# Redesigning an Antibody Fv Against Latimeria Caspase 1

The target is caspase 1 from Latimeria, the coelacanth; the sequence used may be only one domain of it. The binder is an antibody Fv, a heavy-chain and a light-chain variable domain.

Target sequence: MLDFLMDQEVLNEGEYEELKEASSSKREKALQFVDTVRKKGPKASEKFVQSILKEDPNLAQELGLDS

Starting binder, heavy chain then light chain: VH: QVQLPESGPRLVKPSETLSLTCSVSGESKGGVVIRRTWIRQHPGKGLEWIGNIYPLGLTYYSPSLKTRLTISIDTSKNQFYLRLNSATAADTAVYYCARTPPEYNPDTGGTIKESVWGQGTTVTVSS VL: DIVMTQSPLSLPVTPGEPASISCRSSQSLLDSDGNTYLDWYLQKPGQSPQLLIYLVSNRASGVPDRFSGSGSGTYFTLKISRVEAEDVGVYYCMQDLQAPYTFGQGTKVEIK

Here is the predicted structure of the unmutated complex.
Amino acid sequence: MLDFLMDQEVLNEGEYEELKEASSSKREKALQFVDTVRKKGPKASEKFVQSILKEDPNLAQELGLDS
Amino acid sequence: QVQLPESGPRLVKPSETLSLTCSVSGESKGGVVIRRTWIRQHPGKGLEWIGNIYPLGLTYYSPSLKTRLTISIDTSKNQFYLRLNSATAADTAVYYCARTPPEYNPDTGGTIKESVWGQGTTVTVSS
Amino acid sequence: DIVMTQSPLSLPVTPGEPASISCRSSQSLLDSDGNTYLDWYLQKPGQSPQLLIYLVSNRASGVPDRFSGSGSGTYFTLKISRVEAEDVGVYYCMQDLQAPYTFGQGTKVEIK
């Protein structure tokens, strides 16, 4: 997921490293990403949600994104 | 197939809150983000974007309305809402809700963007 | 805010003839992801707007191939190769690059 967000230019390199070092749970990491992504605007938000839906369907279901 | 009827009071008094509901039906589950949007059209004028809501509380508002505006969702009812506080005559318009997947799809390139709008509801702000 | 400017604002047409509408943005609609976020909508009389074209040149589902879009950067064109009576209405360009998302003023297409 982080690599995809870097590839789509949602995250810069400093943000990538900070989030890579953050809390270990997938749910907690995803929720920490929300605050970062919100500040980057609606295109970033769309790409973020899409990356979860595509790459981690189980997490997407846990977060309620597939409804 | 997807239908998005808008509902709410057609007449709102100045200073009161304009409240609308978009009820979504026929929406299919997919691996594509669904953008939920409010747009309005003033009498005899063009289209004005009001705001978007995405999952996880990701909301974006028109700067001109931001201080008065709340957009929210109830996924259990498949509804999303518009609240615009302190209404004035300038808020008189036809209000549309819409849902659109974003064009962006890194894997397939085959997803066709489909933008579906409700029929619109006229809201008049008048004393 | 990105300002979208359409020309002409009124376009009387004869069925069977081509029509062309231009749209200019106050800044480039090219995103760093390589896409250009310019859409076209048609609002037929008494109806809500419906998507015709997205990402400059892609026709939405069910849109006839007589509609085509082109352009890049800040200048875009919608063409109707042979206008039909059902094509009357107001055409809007829209930028979907950054909030606030903005529309052109509209081009009213009507039969002469």

Residues are numbered sequentially along each chain. The structures and the changes in binding described here were all computed, not measured.

## The site

The binder sat mainly on helical parts of the target, with nearby loops at the edge. Two kinds of surface mattered. One was charged: target Lys43, Glu46 and Lys47. The other was largely nonpolar: target Val34, Val49 and Leu65, with Pro42 close to the charged group.

In the starting model, heavy-chain CDR-H2 covered much of the nonpolar surface through Leu56 and Leu58, while its Tyr54 and Tyr60 added hydrogen bonds. Heavy-chain Arg35 formed a salt bridge with target Glu46. On the light chain, Asp31 and Asp33 paired with target Lys47, and Asp96 with target Lys43.

Each variant below was built on the current lead, the best design up to that point.

## Heavy-chain tyrosine 54 to alanine

This mutation in CDR-H2 was evaluated for its effect on binding to the target, and the computed call was unfavorable. The lead was kept. Tyr54 had packed against target Pro42 and Glu46 and hydrogen-bonded to Glu46. The variant's own pose was too uncertain to read, but alanine has neither the ring nor the hydroxyl, which probably explains the loss.

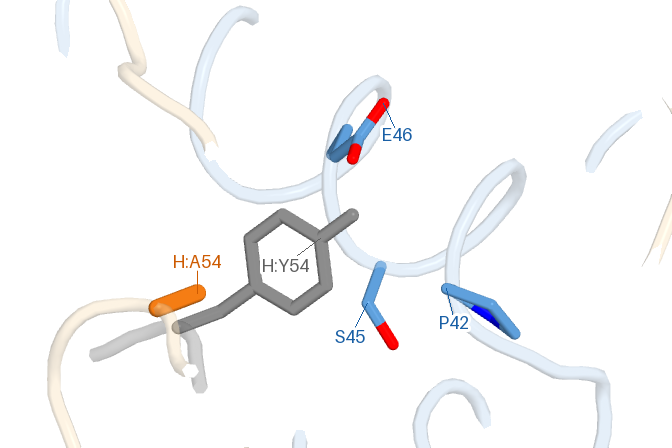
Heavy-chain tyrosine 54 to alanine, with the old side chain in gray, the new one in orange, and target Pro42, Ser45 and Glu46 in blue. The close-ups each come from a single predicted structure, whose polar contacts are dashed; only those that persist from model to model count as bonds in the text.

## Heavy-chain tyrosine 60 to tryptophan, heavy-chain proline 102 to leucine, light-chain aspartate 33 to glutamate

According to the prediction, the variant carrying these three mutations bound the target worse than the current lead, which stayed in place. Tyr60, in CDR-H2, had hydrogen-bonded to target Ser45 and to the backbone of Arg38 and Gly41. Pro102, in CDR-H3, had packed on target Glu46, and light-chain Asp33, in CDR-L1, had paired with Lys47. Tryptophan cannot replace tyrosine's hydroxyl, a possible cost. With no reliable pose and three simultaneous changes, the blame cannot be assigned.

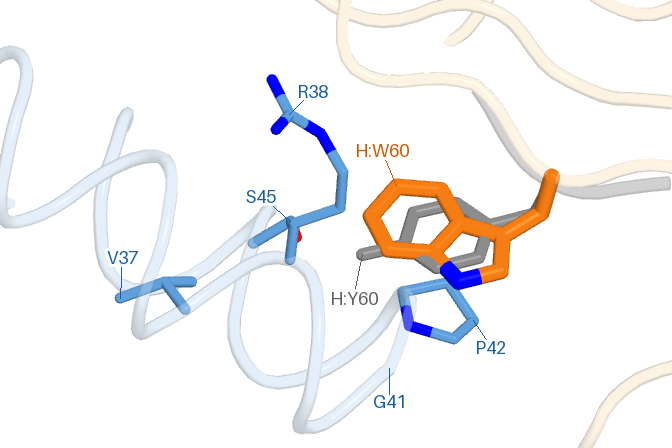
Heavy-chain tyrosine 60 to tryptophan, beside target Val37, Arg38, Gly41, Pro42 and Ser45.

## Heavy-chain tyrosine 54 to phenylalanine, heavy-chain leucine 58 to arginine, light-chain tyrosine 101 to leucine

Grafting these three mutations onto the current lead greatly loosened its predicted grip on the target, and they were dropped. Leu58, in CDR-H2, had packed on target Val34, Arg38 and Ser45. Arginine there would bring positive charge near target Arg38, a plausible source of repulsion. Phenylalanine 54 would also lack the hydroxyl that had bonded to Glu46, and light-chain Tyr101, in CDR-L3, had packed on Pro42. The model could not place the variant dependably, so the three effects remain tangled.

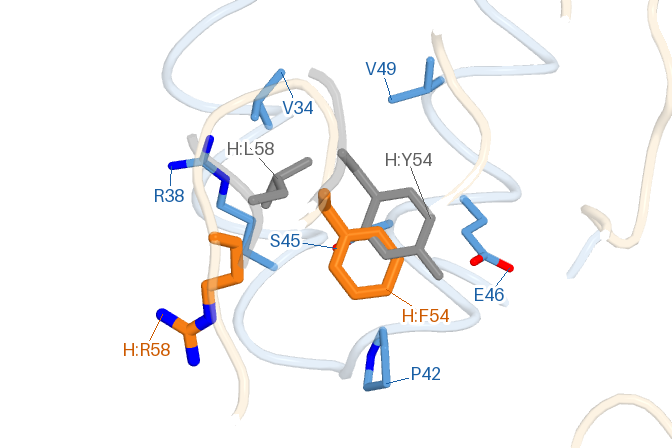
Heavy-chain tyrosine 54 to phenylalanine and leucine 58 to arginine, with target Val34, Arg38, Pro42, Ser45, Glu46 and Val49.

## Light-chain tyrosine 101 to phenylalanine

With this mutation in CDR-L3, the resulting binder was predicted to be a tighter binder of the target than the current lead, and it became the new lead. Both side chains packed on target Pro42. Tyr101's hydroxyl had made no recorded hydrogen bond, so a less polar ring may simply suit proline better. Around Lys47 the contacts shifted: light-chain Asp33 now packed on it, while heavy-chain Tyr104 no longer did.

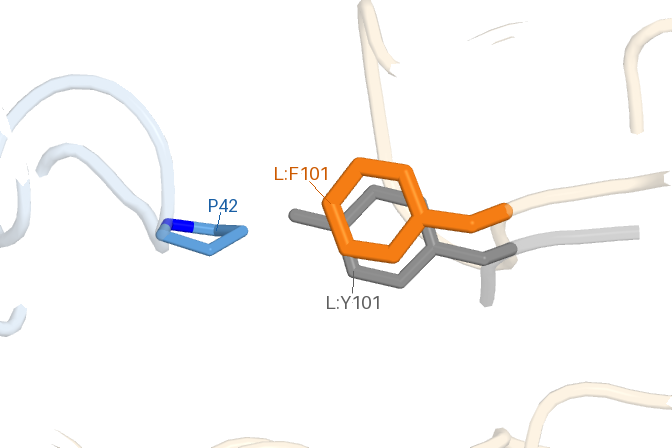
Light-chain tyrosine 101 to phenylalanine, next to target Pro42.

## Heavy-chain proline 106 to isoleucine

The model suggested that this mutation in CDR-H3 left affinity for the target about where it was, so the lead did not change. In the lead's pose at this stage, Pro106 had no steady contact with the target, and neither did its replacement. A swap between two nonpolar side chains that touch little would be expected to matter little.

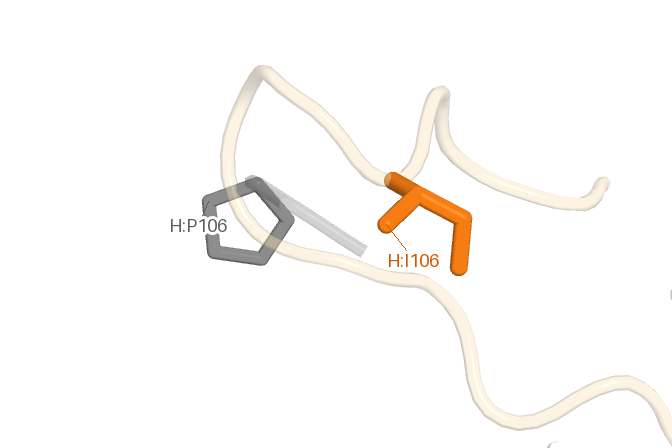
Heavy-chain proline 106 to isoleucine, with the old binder laid onto the new pose; no target residue is close enough to be drawn.

## Light-chain aspartate 31 to lysine

This mutation in CDR-L1 was evaluated for its effect on binding to the target, and the predicted call was strongly unfavorable. The lead was retained. Asp31 had formed a salt bridge with target Lys47. Lysine reverses the charge, so attraction probably gave way to repulsion, though the variant's pose was not secure enough to show where the new side chain went.

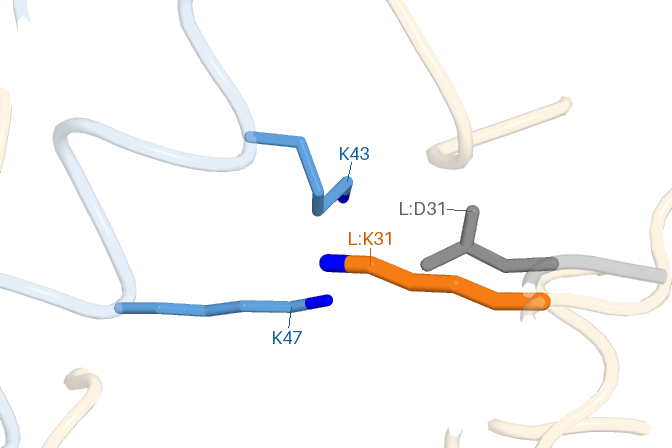
Light-chain aspartate 31 to lysine, with the variant laid onto the earlier design's pose near target Lys43 and Lys47.

## Heavy-chain leucine 56 to asparagine

According to the prediction, this CDR-H2 variant bound the target worse than the current lead, which was kept. Leu56 had packed on target Val34 and Leu65. Asparagine kept the Leu65 contact and gained a backbone-to-backbone hydrogen bond with Gly64, but lost Val34. Neighboring contacts were also rearranged: heavy-chain Leu58 let go of Val34, and Tyr54 let go of Pro42. A polar side chain is probably a poor match for this nonpolar patch.

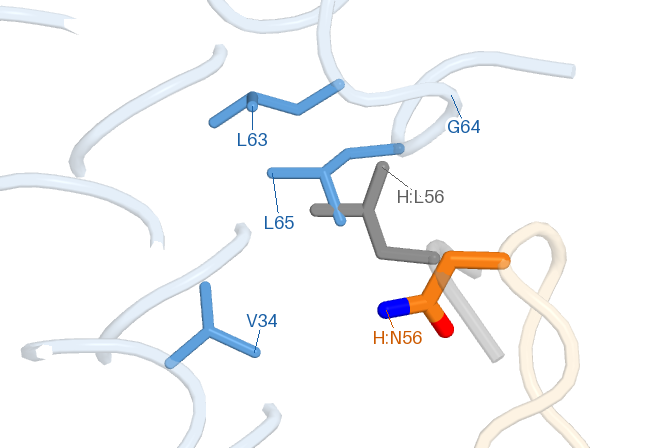
Heavy-chain leucine 56 to asparagine, with the old binder laid onto the new pose beside target Val34, Leu63, Gly64 and Leu65.

## Heavy-chain leucine 58 to phenylalanine

Grafting this CDR-H2 mutation onto the current lead loosened its predicted grip on the target, and the lead stood. Phenylalanine kept the contacts with target Val34 and Ser45 and added Val37 and Phe48, but gave up Arg38. Heavy-chain Leu56 also lost its contact with Val34. More contacts at one position did not mean a better score for the whole; the larger ring may have crowded its neighbor.

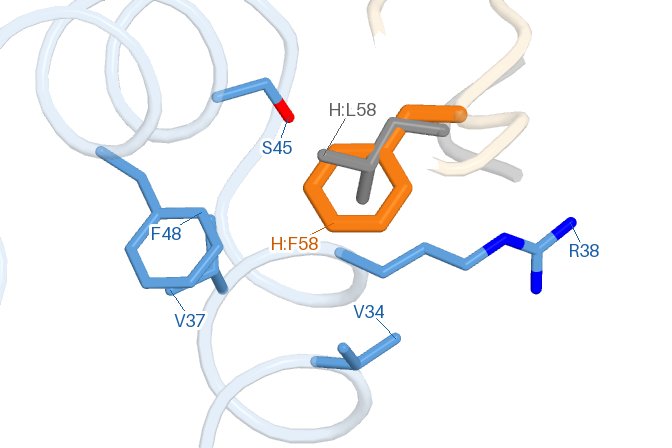
Heavy-chain leucine 58 to phenylalanine, among target Val34, Val37, Arg38, Ser45 and Phe48.

## Heavy-chain tyrosine 60 to valine, light-chain aspartate 33 to tyrosine, light-chain tyrosine 37 to leucine

With these three mutations together, the resulting binder was predicted to be a far looser binder of the target than the current lead, and none was carried forward. Valine 60 cannot make Tyr60's side-chain hydrogen bonds, and tyrosine 33 lacks the negative charge that had paired with target Lys47. Light-chain Tyr37, also in CDR-L1, had packed on Lys43. Lost polar and charged partners are a likely cause, but there was no dependable pose, and the shares cannot be separated.

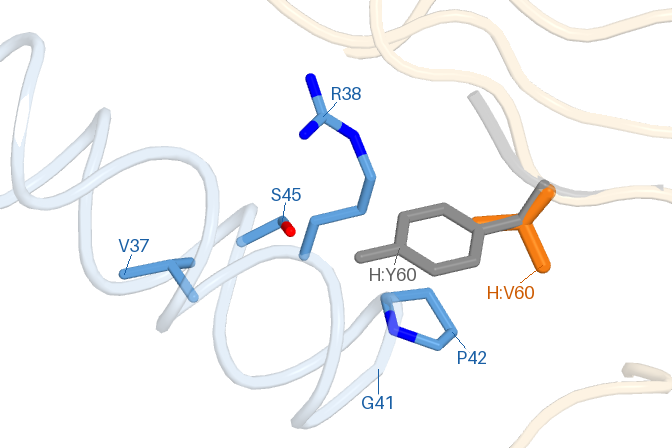
Heavy-chain tyrosine 60 to valine, with the variant laid onto the earlier design's pose near target Val37, Arg38, Gly41, Pro42 and Ser45.

## Heavy-chain glycine 30 to lysine, heavy-chain leucine 58 to isoleucine, heavy-chain proline 101 to leucine

The model suggested that this trio left affinity for the target higher than before, and all three mutations entered the lead. In CDR-H1, Gly30 had made no steady contact; Lys30 now grazed target Asp66, whose opposite charge could help. Isoleucine 58 kept leucine's contacts with Val34, Arg38 and Ser45. Position 101, in CDR-H3, touched nothing steadily before or after. No single mutation can claim the gain.

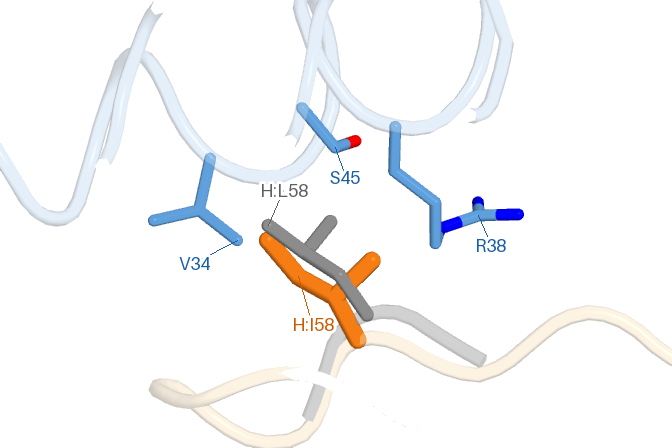
Heavy-chain leucine 58 to isoleucine, against target Val34, Arg38 and Ser45.

## Heavy-chain proline 102 to leucine

This mutation in CDR-H3 was evaluated by itself for its effect on binding to the target, and the predicted call was favorable. It joined the lead. Both residues packed on target Glu46, so the direct contact does not explain the gain. Elsewhere, heavy-chain Val33 reached Glu46 but lost its backbone hydrogen bond to Gln50, Arg36 bonded to the backbone of Ser67, and Leu56 met Phe48. These shifts accompanied the improvement without proving its cause.

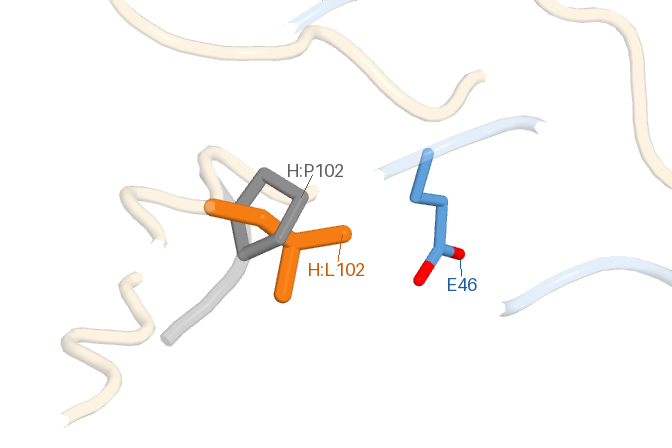
Heavy-chain proline 102 to leucine, with the old binder laid onto the new pose beside target Glu46.

## Heavy-chain proline 106 to isoleucine, on the newer lead

According to the prediction, this variant bound the target about as well as the current lead, which was left unchanged. Pro106 now packed on target Phe4, whereas isoleucine packed on Lys54. One modest contact had replaced another, which fits the small effect.

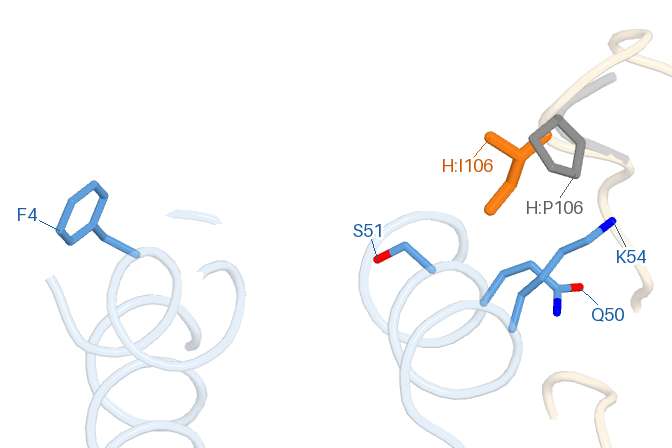
Heavy-chain proline 106 to isoleucine in the newer lead, with target Phe4, Gln50, Ser51 and Lys54.

## Light-chain phenylalanine 101 to methionine

Grafting this CDR-L3 mutation onto the current lead left its predicted grip on the target essentially unchanged, and phenylalanine was kept. Both side chains packed on target Pro42. Both are also large and mostly nonpolar, which probably makes them interchangeable here.

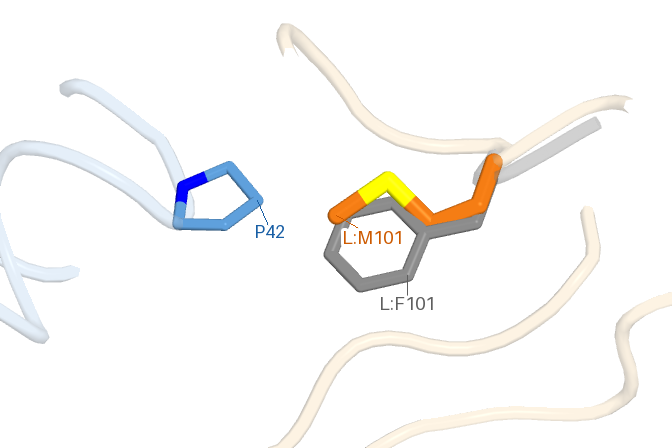
Light-chain phenylalanine 101 to methionine, at target Pro42.

## Heavy-chain leucine 102 to valine

With this CDR-H3 mutation, the resulting binder was predicted to be about as tight a binder of the target as the current lead, so leucine remained. Leucine had packed on target Glu46; the smaller valine only skimmed Glu46 and Gln50. Heavy-chain Leu56 lost Phe48, while Ile34 gained Ser67 and Tyr104 gained Lys43. These gains and losses may have offset one another.

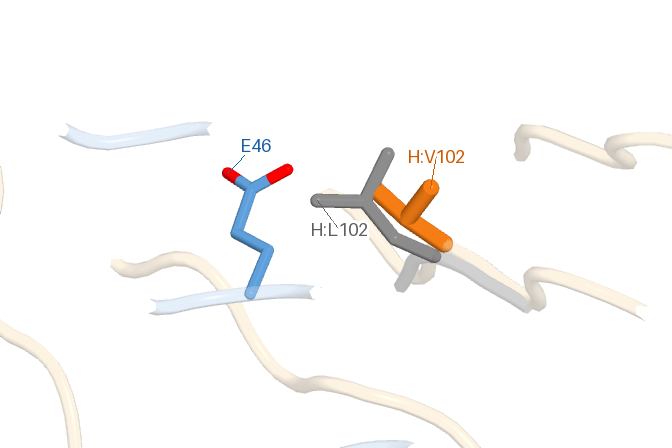
Heavy-chain leucine 102 to valine, close to target Glu46.

## Heavy-chain arginine 35 to proline, light-chain aspartate 31 to lysine, light-chain leucine 97 to valine

The model suggested that these three mutations together left affinity for the target far lower than before, and the lead was unchanged. Proline cannot form the salt bridge that Arg35, in CDR-H1, had made with target Glu46. Lysine 31 again replaced the negative partner of Lys47, a change already predicted to be very harmful alone. Leu97, in CDR-L3, had made only slight contact with Lys43. Lost charge pairing is the likeliest reason, but without a trustworthy pose the arginine's share is unknown.

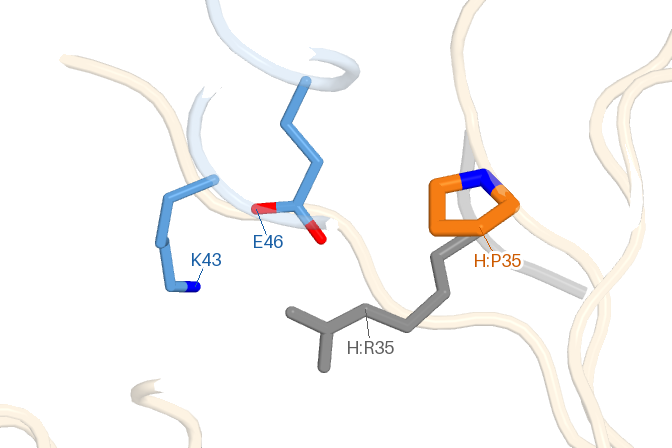
Heavy-chain arginine 35 to proline, with the variant laid onto the earlier design's pose near target Lys43 and Glu46.

## The final design

The best design was the lead that emerged from heavy-chain proline 102 to leucine. It also carried light-chain phenylalanine 101 and heavy-chain lysine 30, isoleucine 58 and leucine 101. It was predicted to bind far better than the starting design, with moderate confidence in its modelled interface.

Final binder, heavy chain then light chain: VH: QVQLPESGPRLVKPSETLSLTCSVSGESKKGVVIRRTWIRQHPGKGLEWIGNIYPLGITYYSPSLKTRLTISIDTSKNQFYLRLNSATAADTAVYYCARTLLEYNPDTGGTIKESVWGQGTTVTVSS VL: DIVMTQSPLSLPVTPGEPASISCRSSQSLLDSDGNTYLDWYLQKPGQSPQLLIYLVSNRASGVPDRFSGSGSGTYFTLKISRVEAEDVGVYYCMQDLQAPFTFGQGTKVEIK

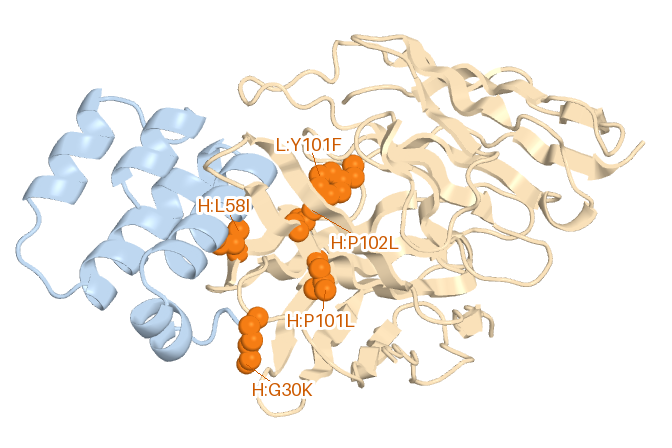
The whole final complex, with the target in pale blue, the binder in pale orange, and the side chains that differ from the start as orange spheres.

## What this target wants from a binder

The predictions favored a binder that matched charge with charge and nonpolar surface with nonpolar side chains. The clearest charge lesson was at light-chain position 31, which should stay negative to face target Lys47; lysine there was predicted to be very costly. Negative charge at light-chain position 33 also looks sensible, though it was changed only alongside other residues. The same caution applies to heavy-chain Arg35, opposite target Glu46.

In CDR-H2, position 56 favored leucine over polar asparagine. Position 58 accepted leucine, or isoleucine within a favorable trio, but not the larger phenylalanine; arginine appeared only in a strongly unfavorable trio. Tyrosine 54 is worth keeping for its ring and its hydrogen bond to Glu46, since alanine was predicted to be worse. Tyrosine 60 has a similar polar role, but its replacements were never tested alone.

Target Pro42 favored a large, mostly nonpolar partner at light-chain position 101: phenylalanine improved on tyrosine, and methionine matched phenylalanine. At heavy-chain position 102, leucine improved on proline and valine did about as well as leucine, although the contacts do not say why. Heavy-chain position 106 accepted proline or isoleucine, so it offers little leverage. Lysine 30, near Asp66, is promising but unproven on its own.

The main things to avoid are reversed charge beside Lys47, polar groups against the Val34 and Leu65 patch, and extra bulk at heavy-chain position 58.